A tryptophan, set in a loop beside a phenylalanine and a glutamate, marks this site on 3-deoxy-D-manno-octulosonic acid transferase from Bacteroidales. All structures and binding effects here come from a predictive model, not from experiments.

Target sequence: MMKGHWVVYELLRQQVEKGEKYIWFHAASLGEFEQGRPLIEQIRAKYPSYKILLTFFSPSGYEVRKHYRGADIVCYLPFDKPRNVKKFLGIVNPCMAFFIKYEFWKNYLDELHKRRIPVYSVSSIFRRDQIFFKWYGGTYRGVLKDFDHLFVQNEASKRYLSKIGINRVTVVGDTRFDRVLQIREEAKDLPLVQKFKGENSFTFVAGSSWGPMKICSSNTLTTIRR

Starting 88-residue minibinder: MKELREKLRELMEALLEGDIKRLDEVMKELLKLAKKYPEFPYQIFRLFNLANEFRRDPKNEEVKQFVRDYIAYLEFEVKEEEEEKENQ

Folding the sequences together gives this model.
Amino acid sequence: MMKGHWVVYELLRQQVEKGEKYIWFHAASLGEFEQGRPLIEQIRAKYPSYKILLTFFSPSGYEVRKHYRGADIVCYLPFDKPRNVKKFLGIVNPCMAFFIKYEFWKNYLDELHKRRIPVYSVSSIFRRDQIFFKWYGGTYRGVLKDFDHLFVQNEASKRYLSKIGINRVTVVGDTRFDRVLQIREEAKDLPLVQKFKGENSFTFVAGSSWGPMKICSSNTLTTIRR
Amino acid sequence: MKELREKLRELMEALLEGDIKRLDEVMKELLKLAKKYPEFPYQIFRLFNLANEFRRDPKNEEVKQFVRDYIAYLEFEVKEEEEEKENQ
């Protein structure tokens, strides 16, 4: 199980193509991967000149999806230690990163921030009983500030994050649900994408893609039943 | 750090047995140990969140397996740190 987390550097050195640009997606397990899969595939379709790196923490994700054709490289995430993080990022040097759902790895987030690599939380859910919202959780809240934007599943998550000063938050619906919705207006409105380019991995994705990155509008949701 | 590793083992036992009351009690002790062992506060805080996810749905085998994997990971990290300090 944990052996895969140690040998990943040999695999990465062999598979990372020099001069290519990588977009990094991380999922804890199979369930989280499936929530992020529509975004991965939309980015691949829109930006085919970019390579996709997909990492897993759990064997349940990696062993099932190690041959996933939507990613150019699939591997385990090296353990969250400063030396490991610097080595991983030195080999891959991703141009942006997406962490799916509950993946809040402090040393990765700190180093991505130091390197000015945009990083986004996608499909995340925040709950009142999480450590972030306890009086003694202050030090751990810092990992949330390293994200350039958080795309959360519901309004409650946005409200909880607002109470602790995290406001770069957008509510985005379930990916199965979002497949019914089209983002025609965002594609037409690419000048807004250009205006926010410095912060714009969200706008970059939203201006070009379908799925969880879209802000769910209630206008069409009331006519669609699960 | 023996104390921390022992509590992580106790947490694993409570998880495997589905003993929510014991899980909560051990997690409270782990939070106290986070102050004593400043090398691991973020890992312990993350574990608190994961334990809450398990408590919310103890029948979810995917969540249970993920919490098991994280406890094993953290035991390994504590053991490595303990060995490094012995080699001062």
């Amino acid at each position: 199980m944990m052996k895969g987390h140690w040998v990943v550097y040999e695999l990465l050195r062999q598979q990372v193509e020099k001069g290519e640009k990588y977009i990094w997606f991380h999922a804890a397990s199979l369930g989280e991967f499936e929530q992020g899969r529509p975004l991965i595939e939309q980015i691949r379709a829109k930006y085919p000149s970019y390579k996709i790196l997909l990492t897993f923490f759990s064997p349940s994700g990696y062993e099932v999806r190690k041959h996933y054709r939507g990613a150019d490289i699939v591997c385990y995430l090296p353990f969250d230690k400063p030396r490991n993080v610097k080595k991983f990022l030195g080999i891959v040097n991703p141009c942006m990163a997406f962490f799916i759902k509950y993946e809040f790895w402090k040393n990765y987030l700190d180093e991505l921030h130091k390197r000015r690599i945009p990083v986004y939380s996608v499909s995340s859910i925040f709950r009142r009983d999480q450590i972030f919202f306890k009086w003694y959780g202050g030090t751990y809240r810092g990992v949330l500030k390293d994200f350039d934007h958080l795309f959360v599943q519901n309004e409650a998550s946005k409200r909880y994050l607002s109470k602790i000063g995290i406001n770069r938050v957008t509510v985005v619906g379930d990916t199965r649900f979002d497949r019914v919705l089209q983002i025609r207006e965002e594609a037409k409105d690419l000048p807004l994408v250009q205006k926010f380019k410095g912060e714009n991995s969200f706008t970059f994705v939203a201006g070009s893609s379908w799925g969880p990155m879209k802000i769910c509008s209630s206008n069409t949701l009331t006519t669609i039943r699960r | 750090m023996k104390e921390l590793r022992e509590k992580l083992r106790e947490l694993m036992e409570a998880l495997l047995e589905g003993d929510i009351k014991r899980l909560d009690e051990v997690m409270k002790e782990l939070l106290k140990l986070a102050k004593k062992y400043p090398e691991f506060p973020y890992q312990i805080f993350r574990l608190f969140n994961l334990a809450n996810e398990f408590r919310r749905d103890p029948k979810n085998e995917e969540v249970k397996q993920f919490v098991r994997d994280y406890i094993a990971y953290l035991e390994f990290e504590v053991k490595e740190e303990e060995e490094e300090k012995e080699n001062q």

Residues are the binder's unless marked as the target's. Each design alters the parent sequence, the best so far, and only predicted improvements are carried forward.

Q: What does F45S+R46Y do in helix 3?

A: Predicted binding is about unchanged. S45 still touches target I131 and Y140. Y46 gives up the salt bridge to target E103 but lies against target F104 and W105, so aromatic packing may offset the loss.

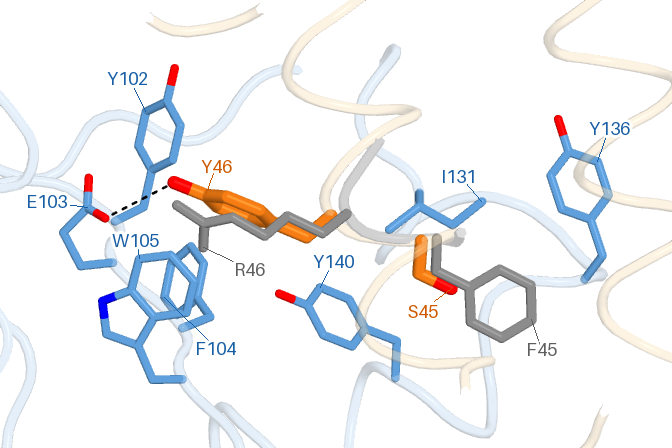
F45S+R46Y, with old side chains gray, new ones orange, and target residues including E103, W105 and I131 blue. In every panel, a dashed line is a polar contact in that particular model; the text follows the consensus of the predictions, so the two can differ.

Q: How does R56K+F76M fare?

A: The calculation disfavors it. K56 keeps the salt bridge to target D129 but stops packing against target R127, while N52 loses its hold on target D129. In helix 4, position 76 moves from target F79 to target M2. Either substitution could be responsible.

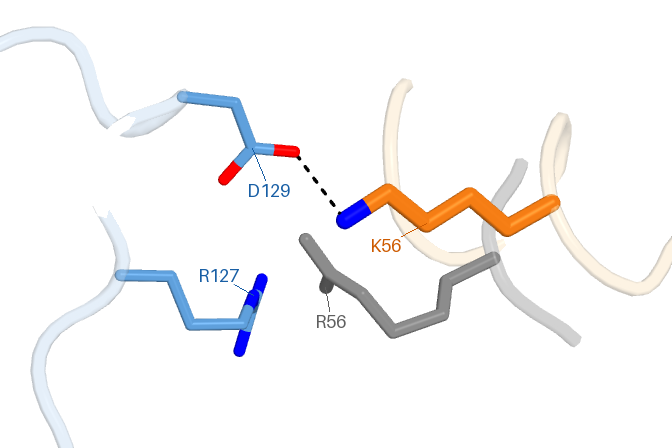
R56K beside target R127 and D129.

Q: What follows from N52H+E80I?

A: This design is predicted to bind worse. H52 touches target D129 without asparagine's hydrogen bond to its backbone, and D69 loses its bond to target S58. Position 80 makes no lasting contact before or after. The contacts leave the cause uncertain.

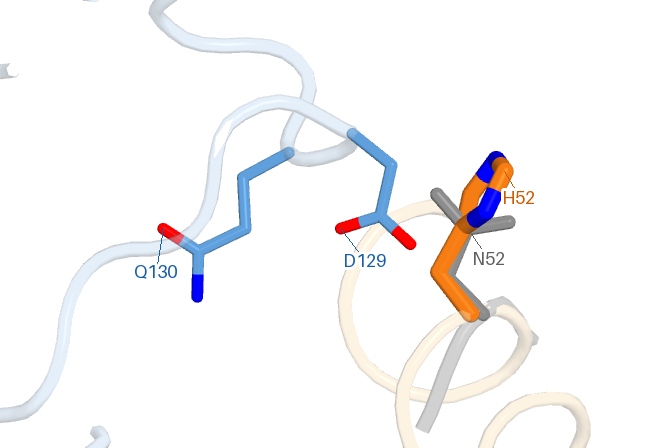
N52H near target D129 and Q130.

Q: How does F48Y+N52V+R56Y+Q65E compare?

A: It is more likely to bind, by the model, and becomes the parent sequence. Y48 keeps target I131 but leaves target K134, and V52 rests against target R127 and D129. Y56 meets target R127 without arginine's like charge, while R55 takes over the salt bridge to target D129. In helix 4, E65 gains a hydrogen bond to target S60. Reduced repulsion plausibly helps, though no substitution is tested alone.

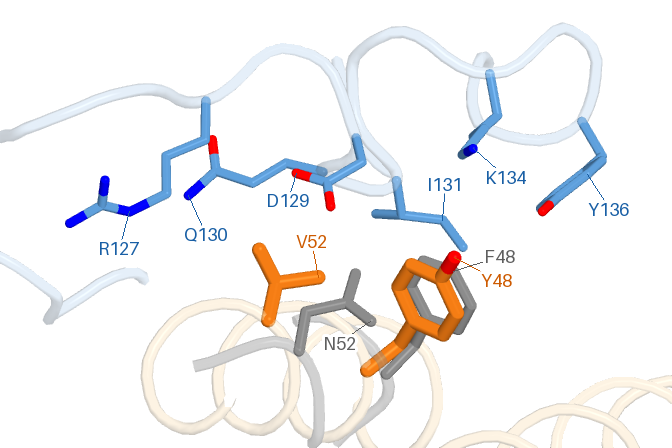
F48Y+N52V among target R127, D129, I131 and K134.

Q: What is the effect of L50I+E80D?

A: Predicted binding worsens, although D80 forms a salt bridge with target K81. I50 loses leucine's faint contact with target Y102, and E53 loses its hydrogen bond to target Q130. Isoleucine, branched close to the backbone, may fit this part of helix 3 poorly.

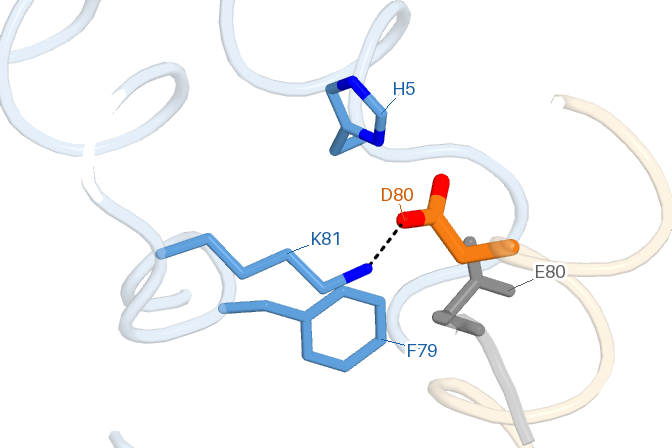
E80D near target F79 and K81, with the old binder overlaid on the new pose.

Q: Where does L31Q+E53I+R55M+F66W lead?

A: By the model, it is less likely to bind. I53 and M55 remove the salt bridges to target R127 and D129, which may outweigh a new hydrogen bond from W66 to target E103. Q31, like the leucine before it, only grazes target I131 and Y136.

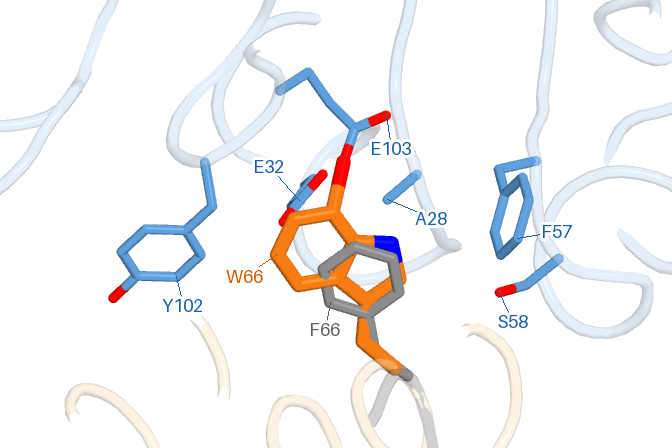
F66W among target A28, F57, Y102 and E103.

Q: What happens with F45W+L50I?

A: The pair is disfavored by the calculation. The larger W45 adds contact with target Y136, but salt bridges to target E103 and K81 disappear. Position 50 again loses target Y102 and E53 its bond to target Q130, a repeat that casts suspicion on L50I.

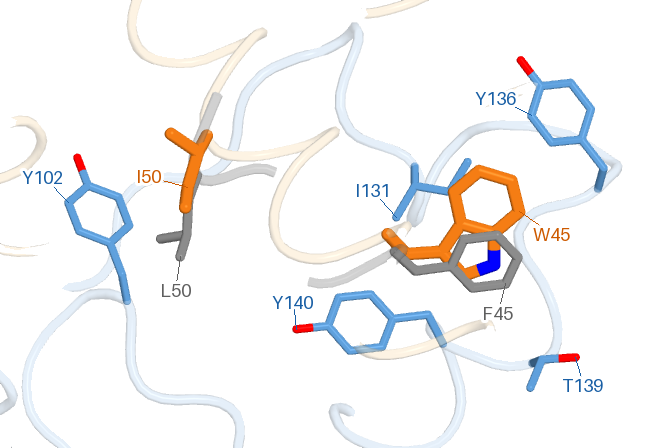
F45W+L50I with target Y102, I131, Y136 and Y140.

Q: What does E62Y+F66V do in helix 4?

A: The design is predicted to bind better and replaces the parent sequence. Where glutamate only brushes target G31, Y62 lies against target L30 and G31. The smaller V66 keeps target A28 but releases target F57 and Y102, and L50 now settles against that tyrosine. An aromatic ring may be more useful at 62 than at 66.

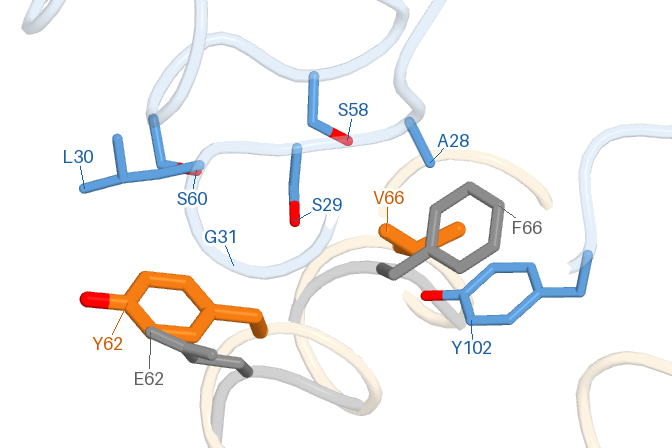
E62Y+F66V beside target A28, L30, G31 and Y102.

Q: How does F45V+R46M fare?

A: The calculation has no clear preference. V45 retains target I131 and Y140. M46 trades the salt bridge for packing against target E103 and F104, again suggesting that the charge is dispensable.

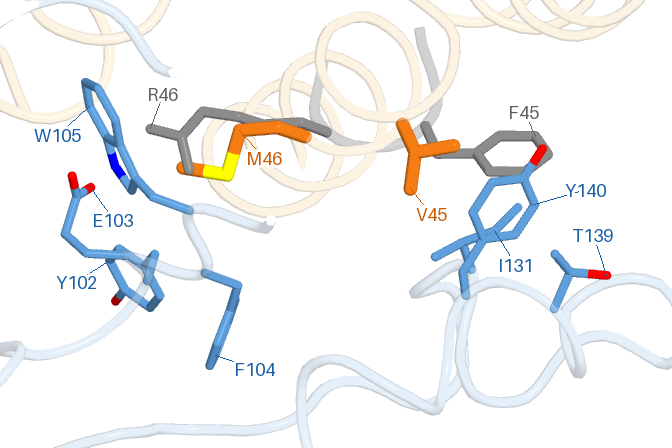
F45V+R46M near target E103, F104, I131 and Y140.

Q: What about K2E+D69T?

A: It is about as likely to bind, by the model. Position 2, in helix 1, stays off the interface. T69 keeps target F57 but drops the hydrogen bond to target S58, which E65 picks up, perhaps compensating.

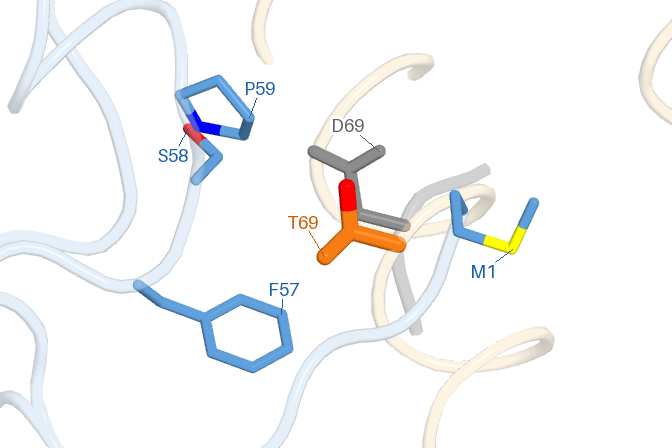
D69T beside target F57, S58 and P59.

Q: What results from L31Y+R46K+R55W+D69P?

A: This combination is predicted to bind worse. K46 preserves arginine's contacts, and position 31 shifts from target I131 to target Y136. W55 forfeits the salt bridge to target D129, while P69 loses the bond to target S58 and may distort helix 4. These last two are plausible causes, though neither is isolated.

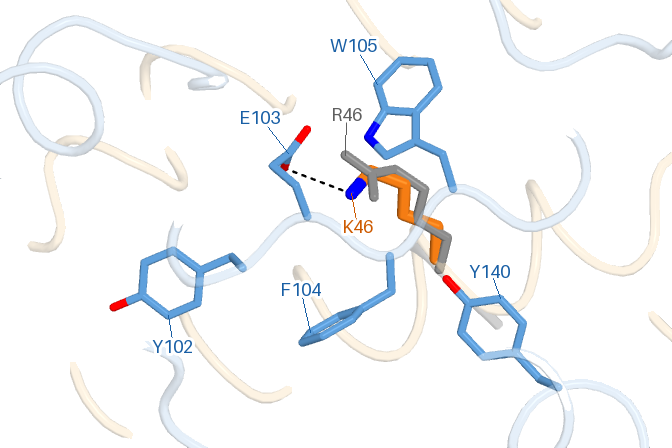
R46K with target E103 and W105.

Q: How does Y42I+R46Q compare?

A: Modelled binding stays roughly level. I42 reaches target K106 and Y140 as tyrosine does. Q46 replaces the salt bridge with hydrogen bonds to target Y140 and the backbone of target Y102, apparently a fair exchange.

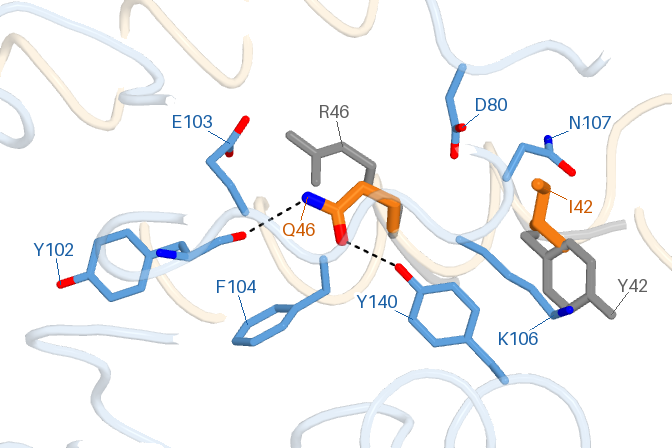
Y42I+R46Q among target Y102, K106 and Y140.

Q: What is the effect of Y48F+D69T?

A: It is neither favored nor disfavored by the calculation. F48 holds target I131 and regains target K134, so the hydroxyl seems unimportant. E65 again supplies the bond to target S58 that T69 lacks.

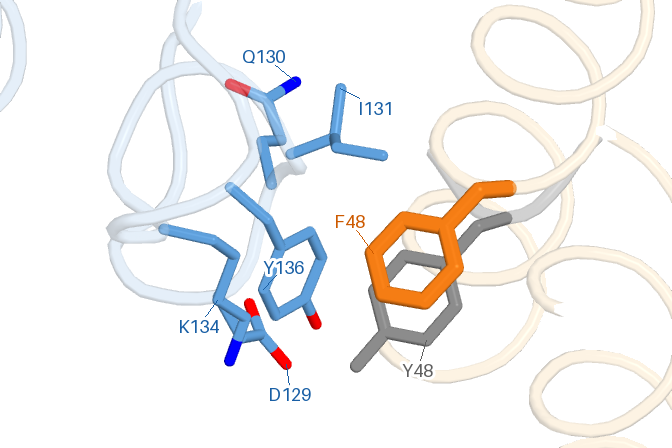
Y48F near target I131 and K134.

Q: What happens with Q43H+Y73Q?

A: The calculation favors it, making it the parent sequence. Position 43, previously without a lasting contact, now meets target F79 and hydrogen-bonds to the backbone of target D80. Q73 keeps target M2 and F79, adding target F57 and a bond to the backbone of target M2. Y70 leaves target W105 and joins E77 against target F79. Enclosing that ring while pairing with nearby backbone may explain the gain.

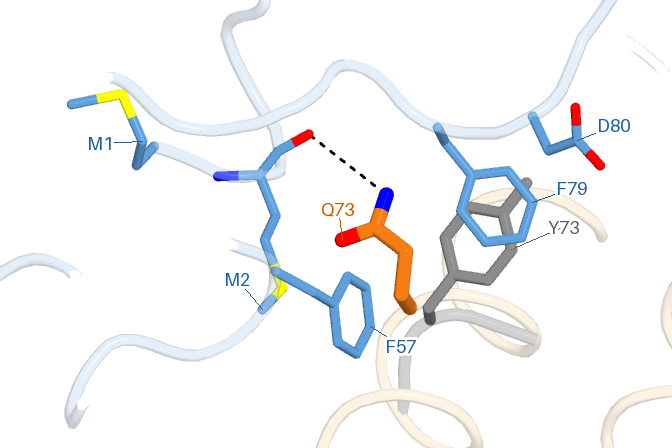
Y73Q among target M2, F57 and F79.

Q: Where does D69T+F76Y lead?

A: Predicted binding hardly moves. The hydrogen bond to target S58 passes once more from position 69 to E65, and the ring at 76 shifts from target K3 to target M2.

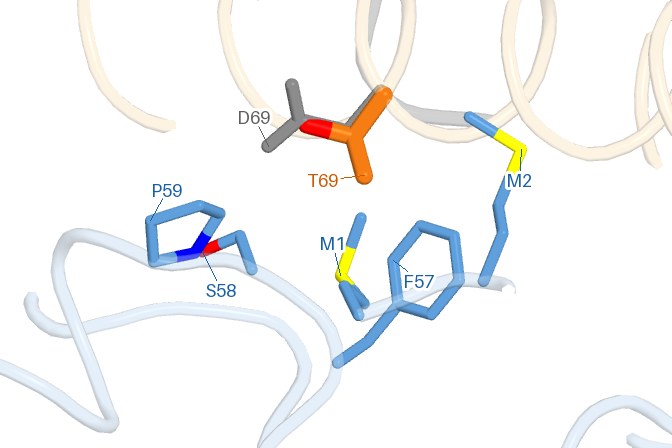
D69T near target F57 and S58.

Q: How does R46K+D57S fare?

A: The model finds it about equally likely to bind. K46 keeps the salt bridge to target E103 and packing against target W105, but loses a bond to the backbone of target Y102. Loop position 57 has no stable target contact either way.

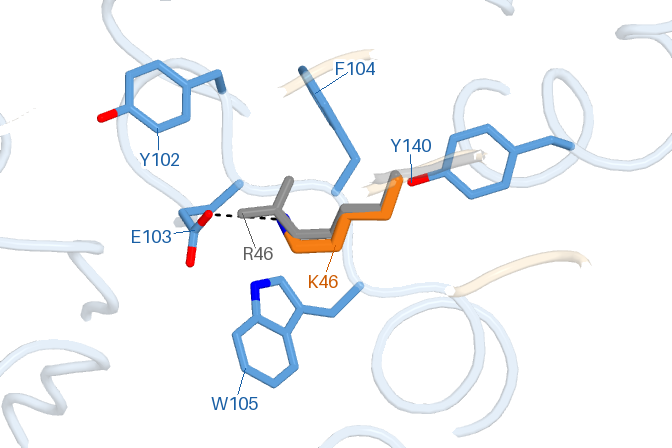
R46K beside target Y102, E103 and W105.

The best design carries F48Y+N52V+R56Y+Q65E, E62Y+F66V and Q43H+Y73Q, and is predicted to bind far better than the start, with a confidently modelled interface.

Final sequence: MKELREKLRELMEALLEGDIKRLDEVMKELLKLAKKYPEFPYHIFRLYNLAVEFRYDPKNEYVKEVVRDYIAQLEFEVKEEEEEKENQ

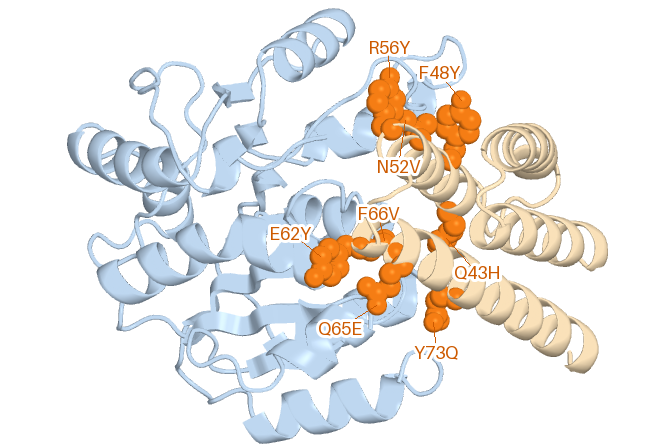
The final complex, with the target pale blue, the binder pale orange and substituted side chains as orange spheres.

Along helix 3, the predictions favor E53 and R55 as charge partners for target R127 and D129, with uncharged V52 and Y56 packed alongside. Leucine at 50 meets target Y102, while F45, Y48 and N49 surround target I131. Along helix 4, they favor an aromatic at 62 paired with a small hydrophobic residue at 66, and glutamate at 65 for target S60. Around target F79, they favor H43 and Q73, polar side chains that both pack and bond to backbone. These preferences rest on grouped substitutions.

Positions 42 and 46 tolerate other chemistry, as 45 does smaller residues and 69 threonine, all without predicted gain. The disfavored designs suggest avoiding loss of the charges at 53 and 55, isoleucine at 50, proline within helix 4, and possibly tryptophan at 45 or 66.